The target is 8-oxo-dGTP diphosphatase from Bacillaceae.

Target sequence: MQRVTNCLIIKGEEVLLLKKPRRGWYAMPGGKMEAGESVYESVIREVREETGLTIIGPQLSSVATMTKASASAALKEWMMFTFITDRFSGELVDESPEGELEWIPISEIDSIPTAPSDRFIHQALLTKKKRLYASFDLDEDDQLNDYRVNEQ

Starting minibinder sequence: QPPITDEQIERFLDAVLIDIEDFNEEETYEQAGEKYEEYRARFEAQGETLSPEAQRLYQEFQEAEEEYRRRQ

Every structure and binding outcome described here comes from computational prediction, not from measurement.

## Variant 1: position 57

The binder receives asparagine in place of Leu57, a helix 3 residue that only grazes the target's Arg22. Predicted binding is about the same. Asn57 forms a hydrogen bond to Arg22, apparently of little net value, and the starting design remains the parent sequence, the one on which further edits are made.

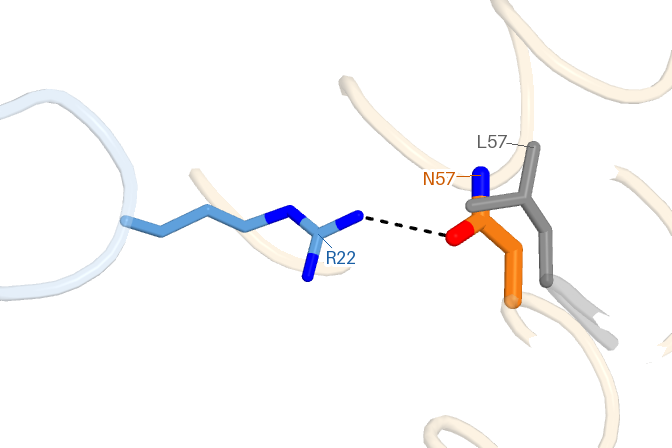
Asparagine in place of Leu57 beside target Arg22, with the old side chain gray, the new one orange and the target residue blue. Each close-up shows one of several predicted models, with close polar atoms joined by dashes; the text follows the consensus of the predictions, so the two can differ.

## Variant 2: position 18

Asparagine goes in place of Ile18, which rests against the target's Arg22 and Arg23 from helix 1. The edit is computed to be favorable and enters the parent sequence. Asn18 hydrogen-bonds to Arg22 while still lying against Arg23. Elsewhere in the binder, Asp14 gains a backbone hydrogen bond with Arg22, Asp22 a salt bridge to Arg23, and Phe23 a contact with target Val4. A polar amide probably suits these arginines better than a hydrocarbon does.

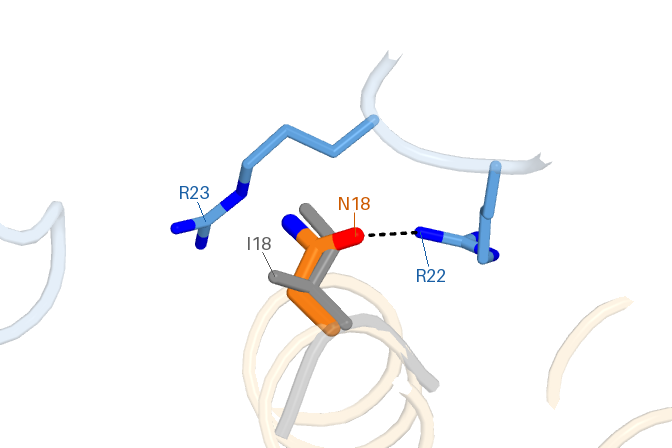
Asparagine in place of Ile18, with target Arg22 and Arg23.

## Variant 3: position 6

This variant has asparagine in place of Asp6, a helix 1 residue with no lasting target contact. The calculation shows no real preference, and the parent sequence stays. Asn6 does not engage the target either, so the charge here seems unimportant.

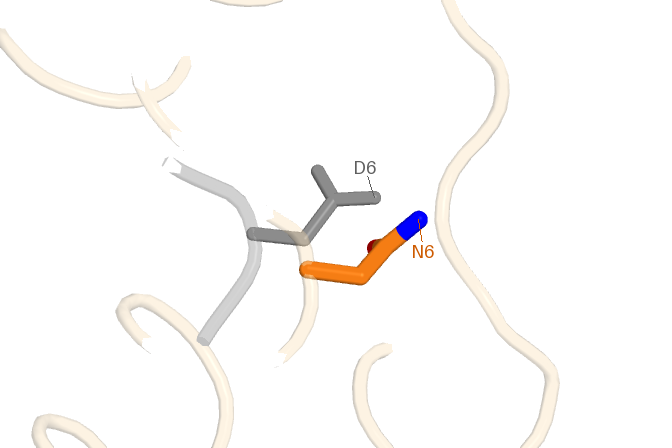
Asparagine in place of Asp6, with no target residue near enough to draw.

## Variant 4: position 25

The edit is aspartate in place of Glu25, a loop residue salt-bridged to the target's Lys32 and Lys76. It is computed to be about neutral and is not kept. The shorter Asp25 only brushes target Gln2 and Lys76. Binder Asp22 and Phe23 lose their respective contacts with target Arg23 and Val4, while binder Arg11 gains a salt bridge to target Asp141. The lysine bridges may be worth little, or the gain may offset the losses.

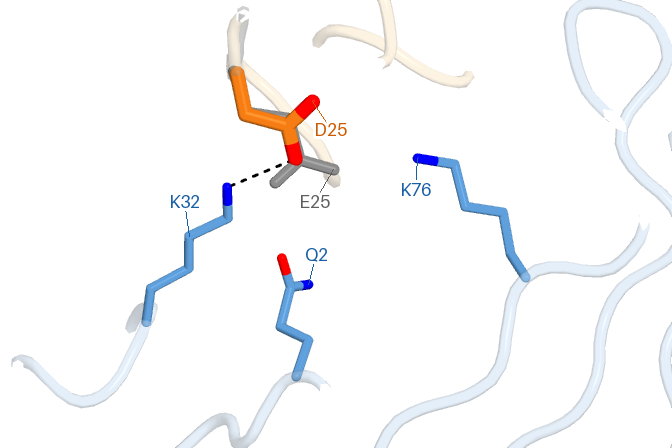
Aspartate in place of Glu25, with target Gln2, Lys32 and Lys76.

## Variant 5: positions 19 and 28

Glutamate in place of Asp19 comes with isoleucine in place of Thr28. Asp19, in helix 1, has a salt bridge to target Lys68 and a hydrogen bond to Ser70; Thr28, in helix 2, skims target Ser72 and Lys76. The variant is predicted to bind more tightly and becomes the parent sequence.

Glu19 gives up the salt bridge but hydrogen-bonds to the target's Ser70, Ser72 and the backbone of Ala71 and Ser72. Ile28 and binder Glu27 settle against target Ala74. Binder Phe23 trades target Gln2 for Leu75, and binder Glu25 leans on target Lys32 while losing Lys76. Longer reach at 19 and a nonpolar surface at 28 plausibly fit this serine- and alanine-rich loop, though their shares cannot be separated.

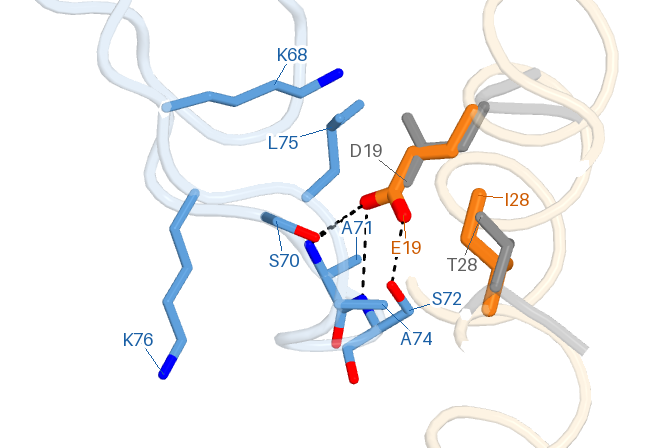
Glutamate in place of Asp19 and isoleucine in place of Thr28, with target Lys68, Ser70, Ala71, Ser72, Ala74, Leu75 and Lys76.

## Variant 6: positions 25 and 31

Here the binder has glutamine in place of Glu25, the loop partner of target Lys32, and asparagine in place of Gln31, which touches target Ala74 from helix 2. The calculation favors the pair, and both edits join the parent sequence. Gln25 holds Lys32 by a hydrogen bond instead of a salt bridge, and Asn31 hydrogen-bonds to the backbone of target Ser72. The added hold on the loop may help, but either edit could be responsible.

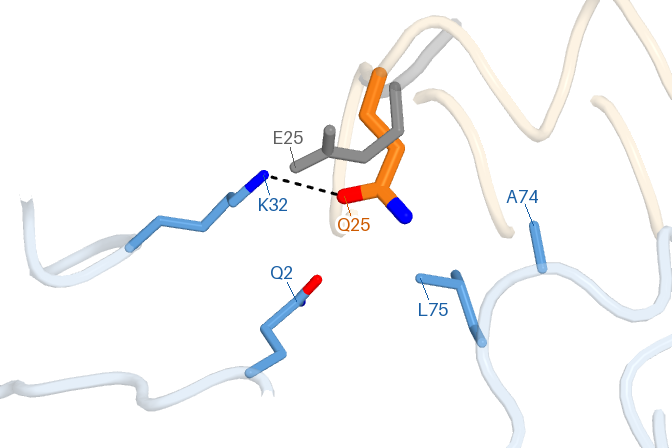
Glutamine in place of Glu25, with target Gln2, Lys32, Ala74 and Leu75.

## Variant 7: positions 6 and 40

Asparagine in place of Asp6 returns, now with serine in place of Arg40 in helix 2. Neither original residue keeps contact with the target. Computed binding hardly changes, and the edits are dropped. The new residues also stay off the interface, and a backbone hydrogen bond gained between binder Glu21 and target Lys20 brings no evident benefit.

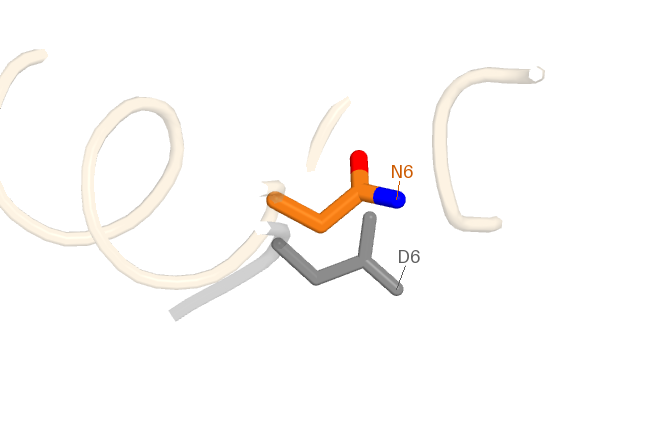
Asparagine in place of Asp6, with no target residue in drawing range.

## Variant 8: positions 34 and 43

Helix 2 takes alanine in place of Glu34 and leucine in place of Phe43, both outside the interface. The result is computed to be neutral, leaving the parent sequence as it is. Neither replacement engages the target, and leucine may be hydrophobic enough to fill any structural role of the phenylalanine.

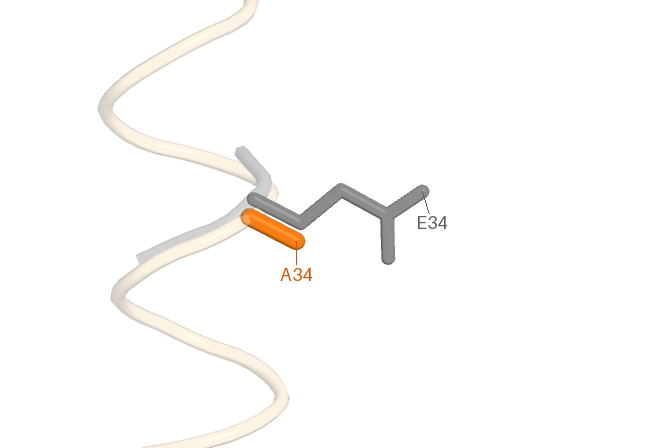
Alanine in place of Glu34, with no target residue close enough to show.

## Variant 9: positions 43 and 50

Leucine in place of Phe43 is paired with serine in place of Leu50, in the loop between helices 2 and 3. Neither position has a steady target partner. The variant is strongly disfavored by the calculation and is set aside. No reliable bound arrangement emerges. Since Leu43 is tolerated in variant 8, suspicion falls on Ser50, perhaps through an effect on the binder's fold.

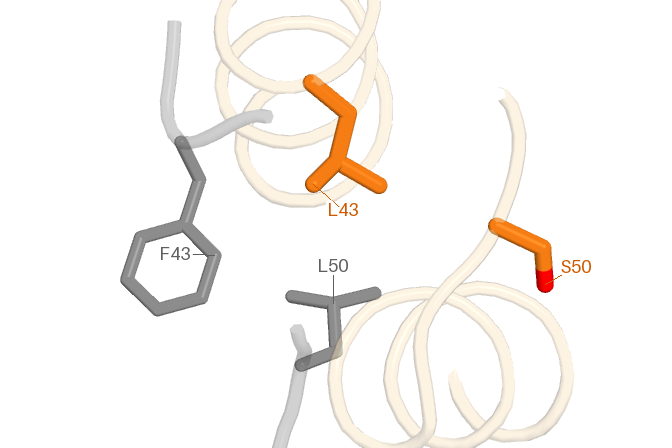
Leucine in place of Phe43 and serine in place of Leu50, overlaid on the parent's pose, with no target residue near enough to draw.

## Variant 10: position 39

The edit puts lysine in place of Tyr39, a helix 2 residue without a persistent target contact. This variant is predicted to bind more weakly, so Tyr39 stays. Lys39 finds no partner either, but binder Gln25 loses its hydrogen bond to target Lys32, and binder Lys35 gains one to the backbone of target Ala71. The effect looks indirect, possibly a change in how helix 2 sits.

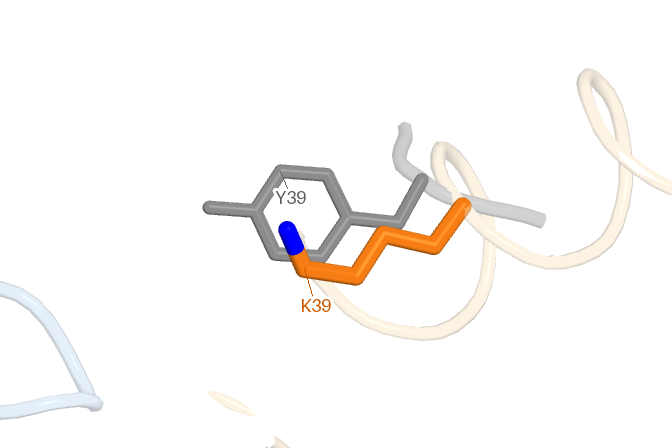
Lysine in place of Tyr39, with no target residue in drawing range.

## Variant 11: positions 65 and 66

Helix 3 receives lysine in place of Glu65 and alanine in place of Glu66, neither of which engages the target. Predicted binding is essentially unchanged, as is the parent sequence. The new side chains remain off the interface, which probably explains why the sizeable shift in charge is tolerated.

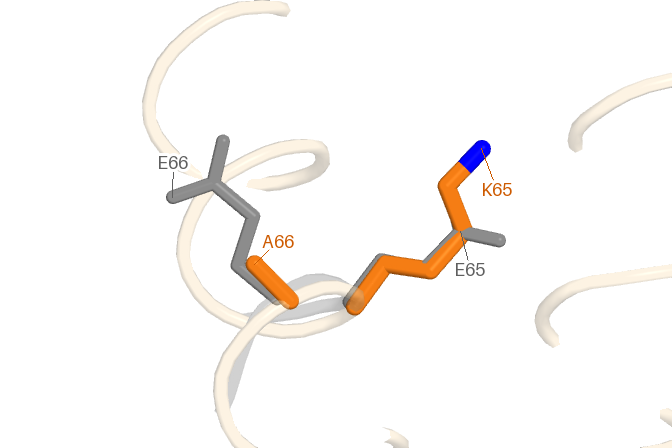
Lysine in place of Glu65 and alanine in place of Glu66, with no target residue close enough to show.

## Variant 12: position 50

Serine in place of Leu50, the loop residue lacking a target partner, now appears alone. It is computed to be highly unfavorable and is not kept. The binder can no longer be placed with confidence, so this edit suffices to explain variant 9. The interface contacts offer no reason; the leucine may help hold the binder's helices together.

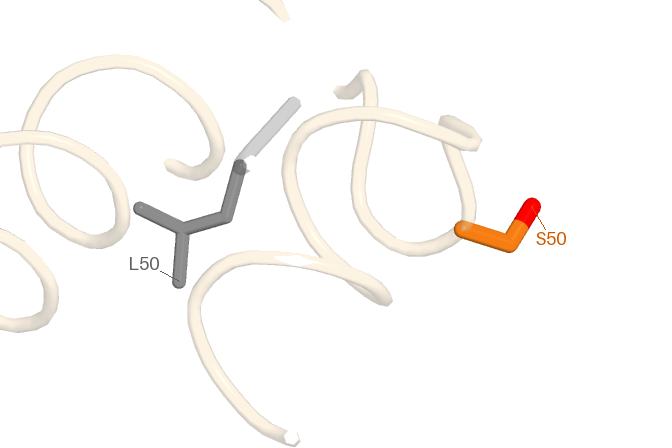
Serine in place of Leu50, overlaid on the parent's pose, with no target residue near enough to draw.

## Variant 13: positions 43 and 53

This variant combines leucine in place of Phe43 with lysine in place of Glu53 in helix 3, both off the interface. The calculation neither favors nor disfavors it, and the parent sequence stands. Neither new residue takes up a target contact, and position 43 again appears to accept leucine.

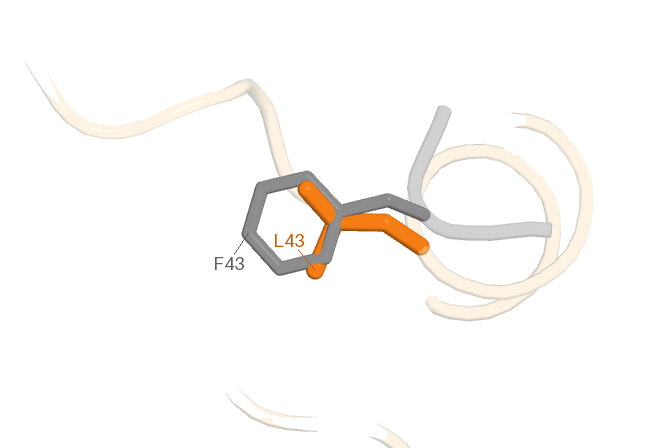
Leucine in place of Phe43, with no target residue in drawing range.

## Variant 14: positions 58 and 66

Arginine in place of Tyr58 accompanies alanine in place of Glu66, at helix 3 positions without steady target contacts. Binding is predicted to be much weaker, and both edits are discarded. There is no dependable model of the complex. Ala66 is tolerated in variant 11, so Arg58 is the likelier cause, perhaps because a charge replaces a ring that supports the fold.

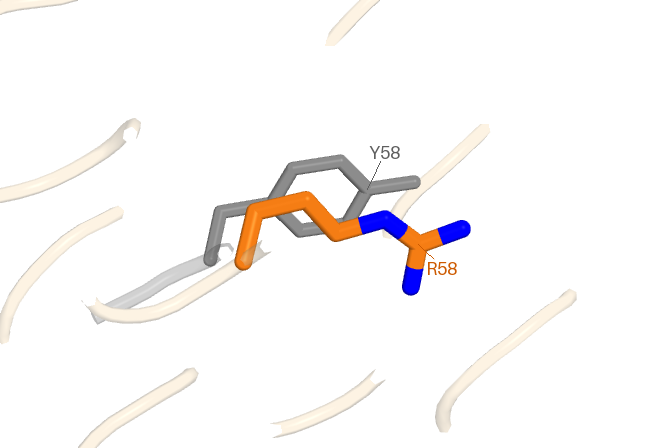
Arginine in place of Tyr58, with no target residue close enough to show.

## Variant 15: positions 17 and 19

Helix 1 takes lysine in place of Leu17, which lies against target Arg22, and aspartate in place of Glu19, which hydrogen-bonds to target Ser70, Ala71 and Ser72. The calculation strongly disfavors the pair, and the parent sequence is retained. The binder's placement is too uncertain to give contacts. Lysine may repel Arg22, and aspartate shortens the reach to the loop, although earlier designs dock with Asp19.

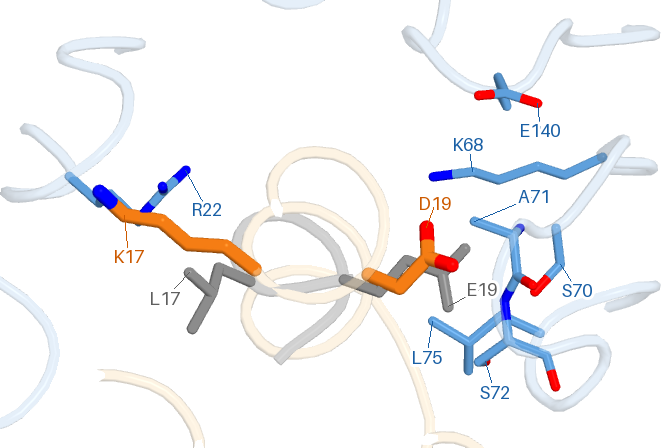
Aspartate in place of Glu19 and lysine in place of Leu17, overlaid on the parent's pose, with target residues including Arg22, Ser70, Ala71 and Ser72.

## Variant 16: positions 15 and 18

The edits are arginine in place of Ala15 and aspartate in place of Asn18, both in helix 1. Ala15 lightly touches target Ala71 and Glu140, while Asn18 engages target Arg22 and Arg23. The combination is computed to be unfavorable and is not carried forward.

Arg15 lies against Ala71 and Glu140 and forms a salt bridge to target Asp141, and Asp18 bridges both target arginines. Binder Phe23 and Asn31 add contacts with target Gln2 and Ser72, respectively, but binder Glu19 loses its hydrogen bond to target Ser70. The new ion pairs may not repay that loss and the cost of stripping water from charged groups.

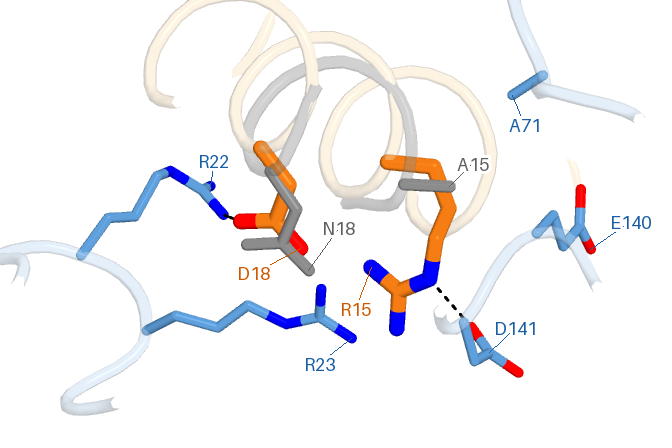
Aspartate in place of Asn18 and arginine in place of Ala15, with target Arg22, Arg23, Ala71, Glu140 and Asp141.

## Variant 17: positions 17 and 23

Phenylalanine goes in place of Leu17, next to target Arg22, and leucine in place of Phe23, the loop residue nestled against target Val4, Leu75 and Trp78. The variant is predicted to bind far more weakly and is dropped. It yields no trustworthy bound structure. A ring may crowd position 17, or leucine may underfill the hydrophobic patch; neither edit is tested alone.

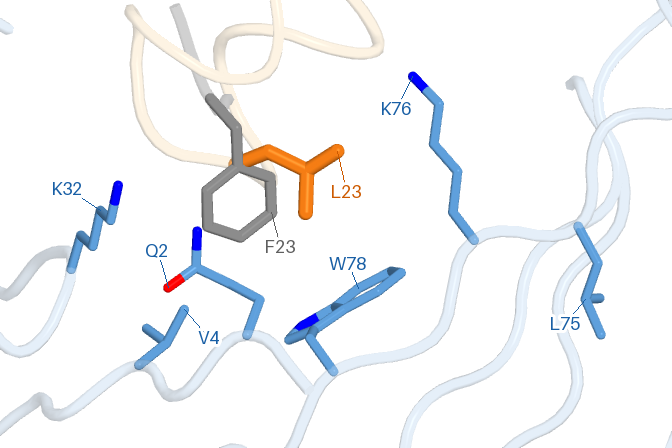
Leucine in place of Phe23, with target residues including Val4, Leu75 and Trp78.

## Variant 18: positions 17 and 21

Glutamate in place of Leu17 comes with proline in place of Glu21, also in helix 1. Both original residues touch target Arg22, and Glu21 also meets target Lys20 and hydrogen-bonds to the backbone of Arg22 and Arg23. These edits are computed to be very unfavorable, and neither is kept. No clear docking is found. Proline cannot make those hydrogen bonds and may distort the helix, while Glu17 removes a hydrophobic side chain.

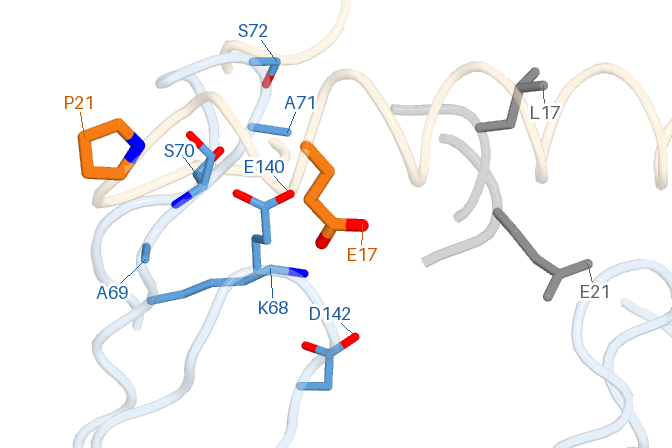
Proline in place of Glu21 and glutamate in place of Leu17, overlaid on the parent's pose, with target Lys68 through Ser72, Glu140 and Asp142.

## Variant 19: positions 21 and 60

The binder carries aspartate in place of Glu21, which holds the backbone of target Arg22 and Arg23, and aspartate in place of Glu60, which salt-bridges Arg22 from helix 3. The pair is heavily disfavored by the calculation, so the parent sequence stays. The complex cannot be modelled reliably. Both edits preserve charge while shortening the side chain, suggesting that reach matters at one or both positions.

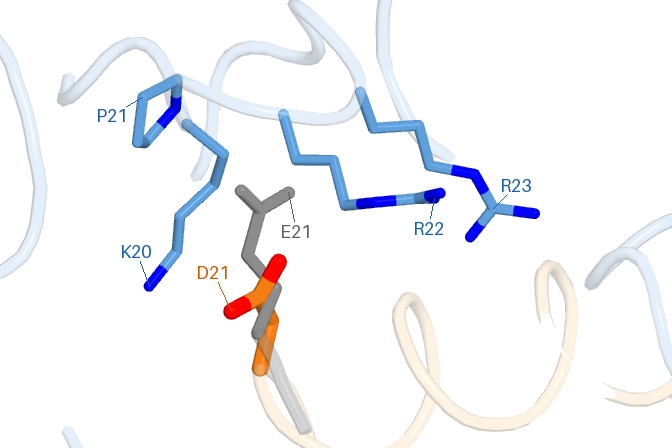
Aspartate in place of Glu21, overlaid on the parent's pose, with target Lys20, Pro21, Arg22 and Arg23.

## The resulting design

The best design is variant 6, which carries Asn18, Glu19, Gln25, Ile28 and Asn31. It is predicted to bind far more tightly than the starting design, with a confidently modelled interface.

Final sequence: QPPITDEQIERFLDAVLNEIEDFNQEEIYENAGEKYEEYRARFEAQGETLSPEAQRLYQEFQEAEEEYRRRQ

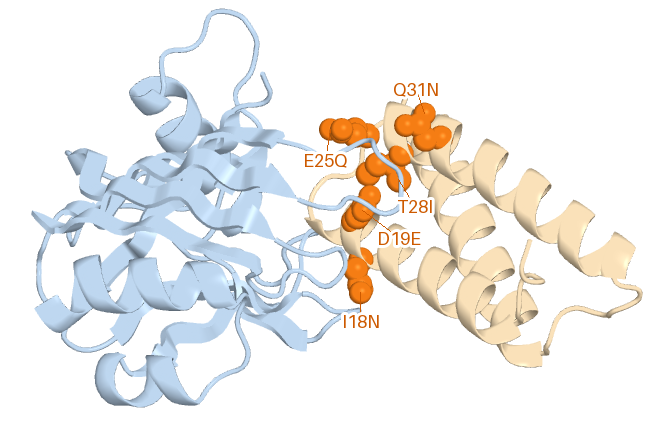
The final complex, with the target pale blue, the binder pale orange and side chains that differ from the start as orange spheres.

## What this target wants

The predictions favor a binder that holds two target loops and a hydrophobic patch. At the target's Arg22 and Arg23 loop, they prefer asparagine to isoleucine at binder position 18, the only gain traced to a single edit. Around it, binder Asp14 and Glu60 pair with Arg22, Leu17 rests against it, and Glu21 reaches the loop backbone. Every variant altering Leu17 or Glu21 is strongly disfavored, though each includes a second edit.

Along the target loop from Ser70 to Leu75, the favored binder combines a long hydrogen-bonding Glu19, a nonpolar Ile28 and a small amide at Asn31. Its aromatic Phe23 covers target Val4, Leu75 and Trp78, and a neutral Gln25 suffices beside target Lys32. These preferences rest largely on paired edits.

The predictions argue against shortening Glu21 and Glu60 together, and against assuming that extra salt bridges will help. They also favor keeping Tyr39, Leu50 and probably Tyr58, which may support the binder's fold from outside the interface. Charge changes at outlying positions such as 6, 53 and 65 make little computed difference.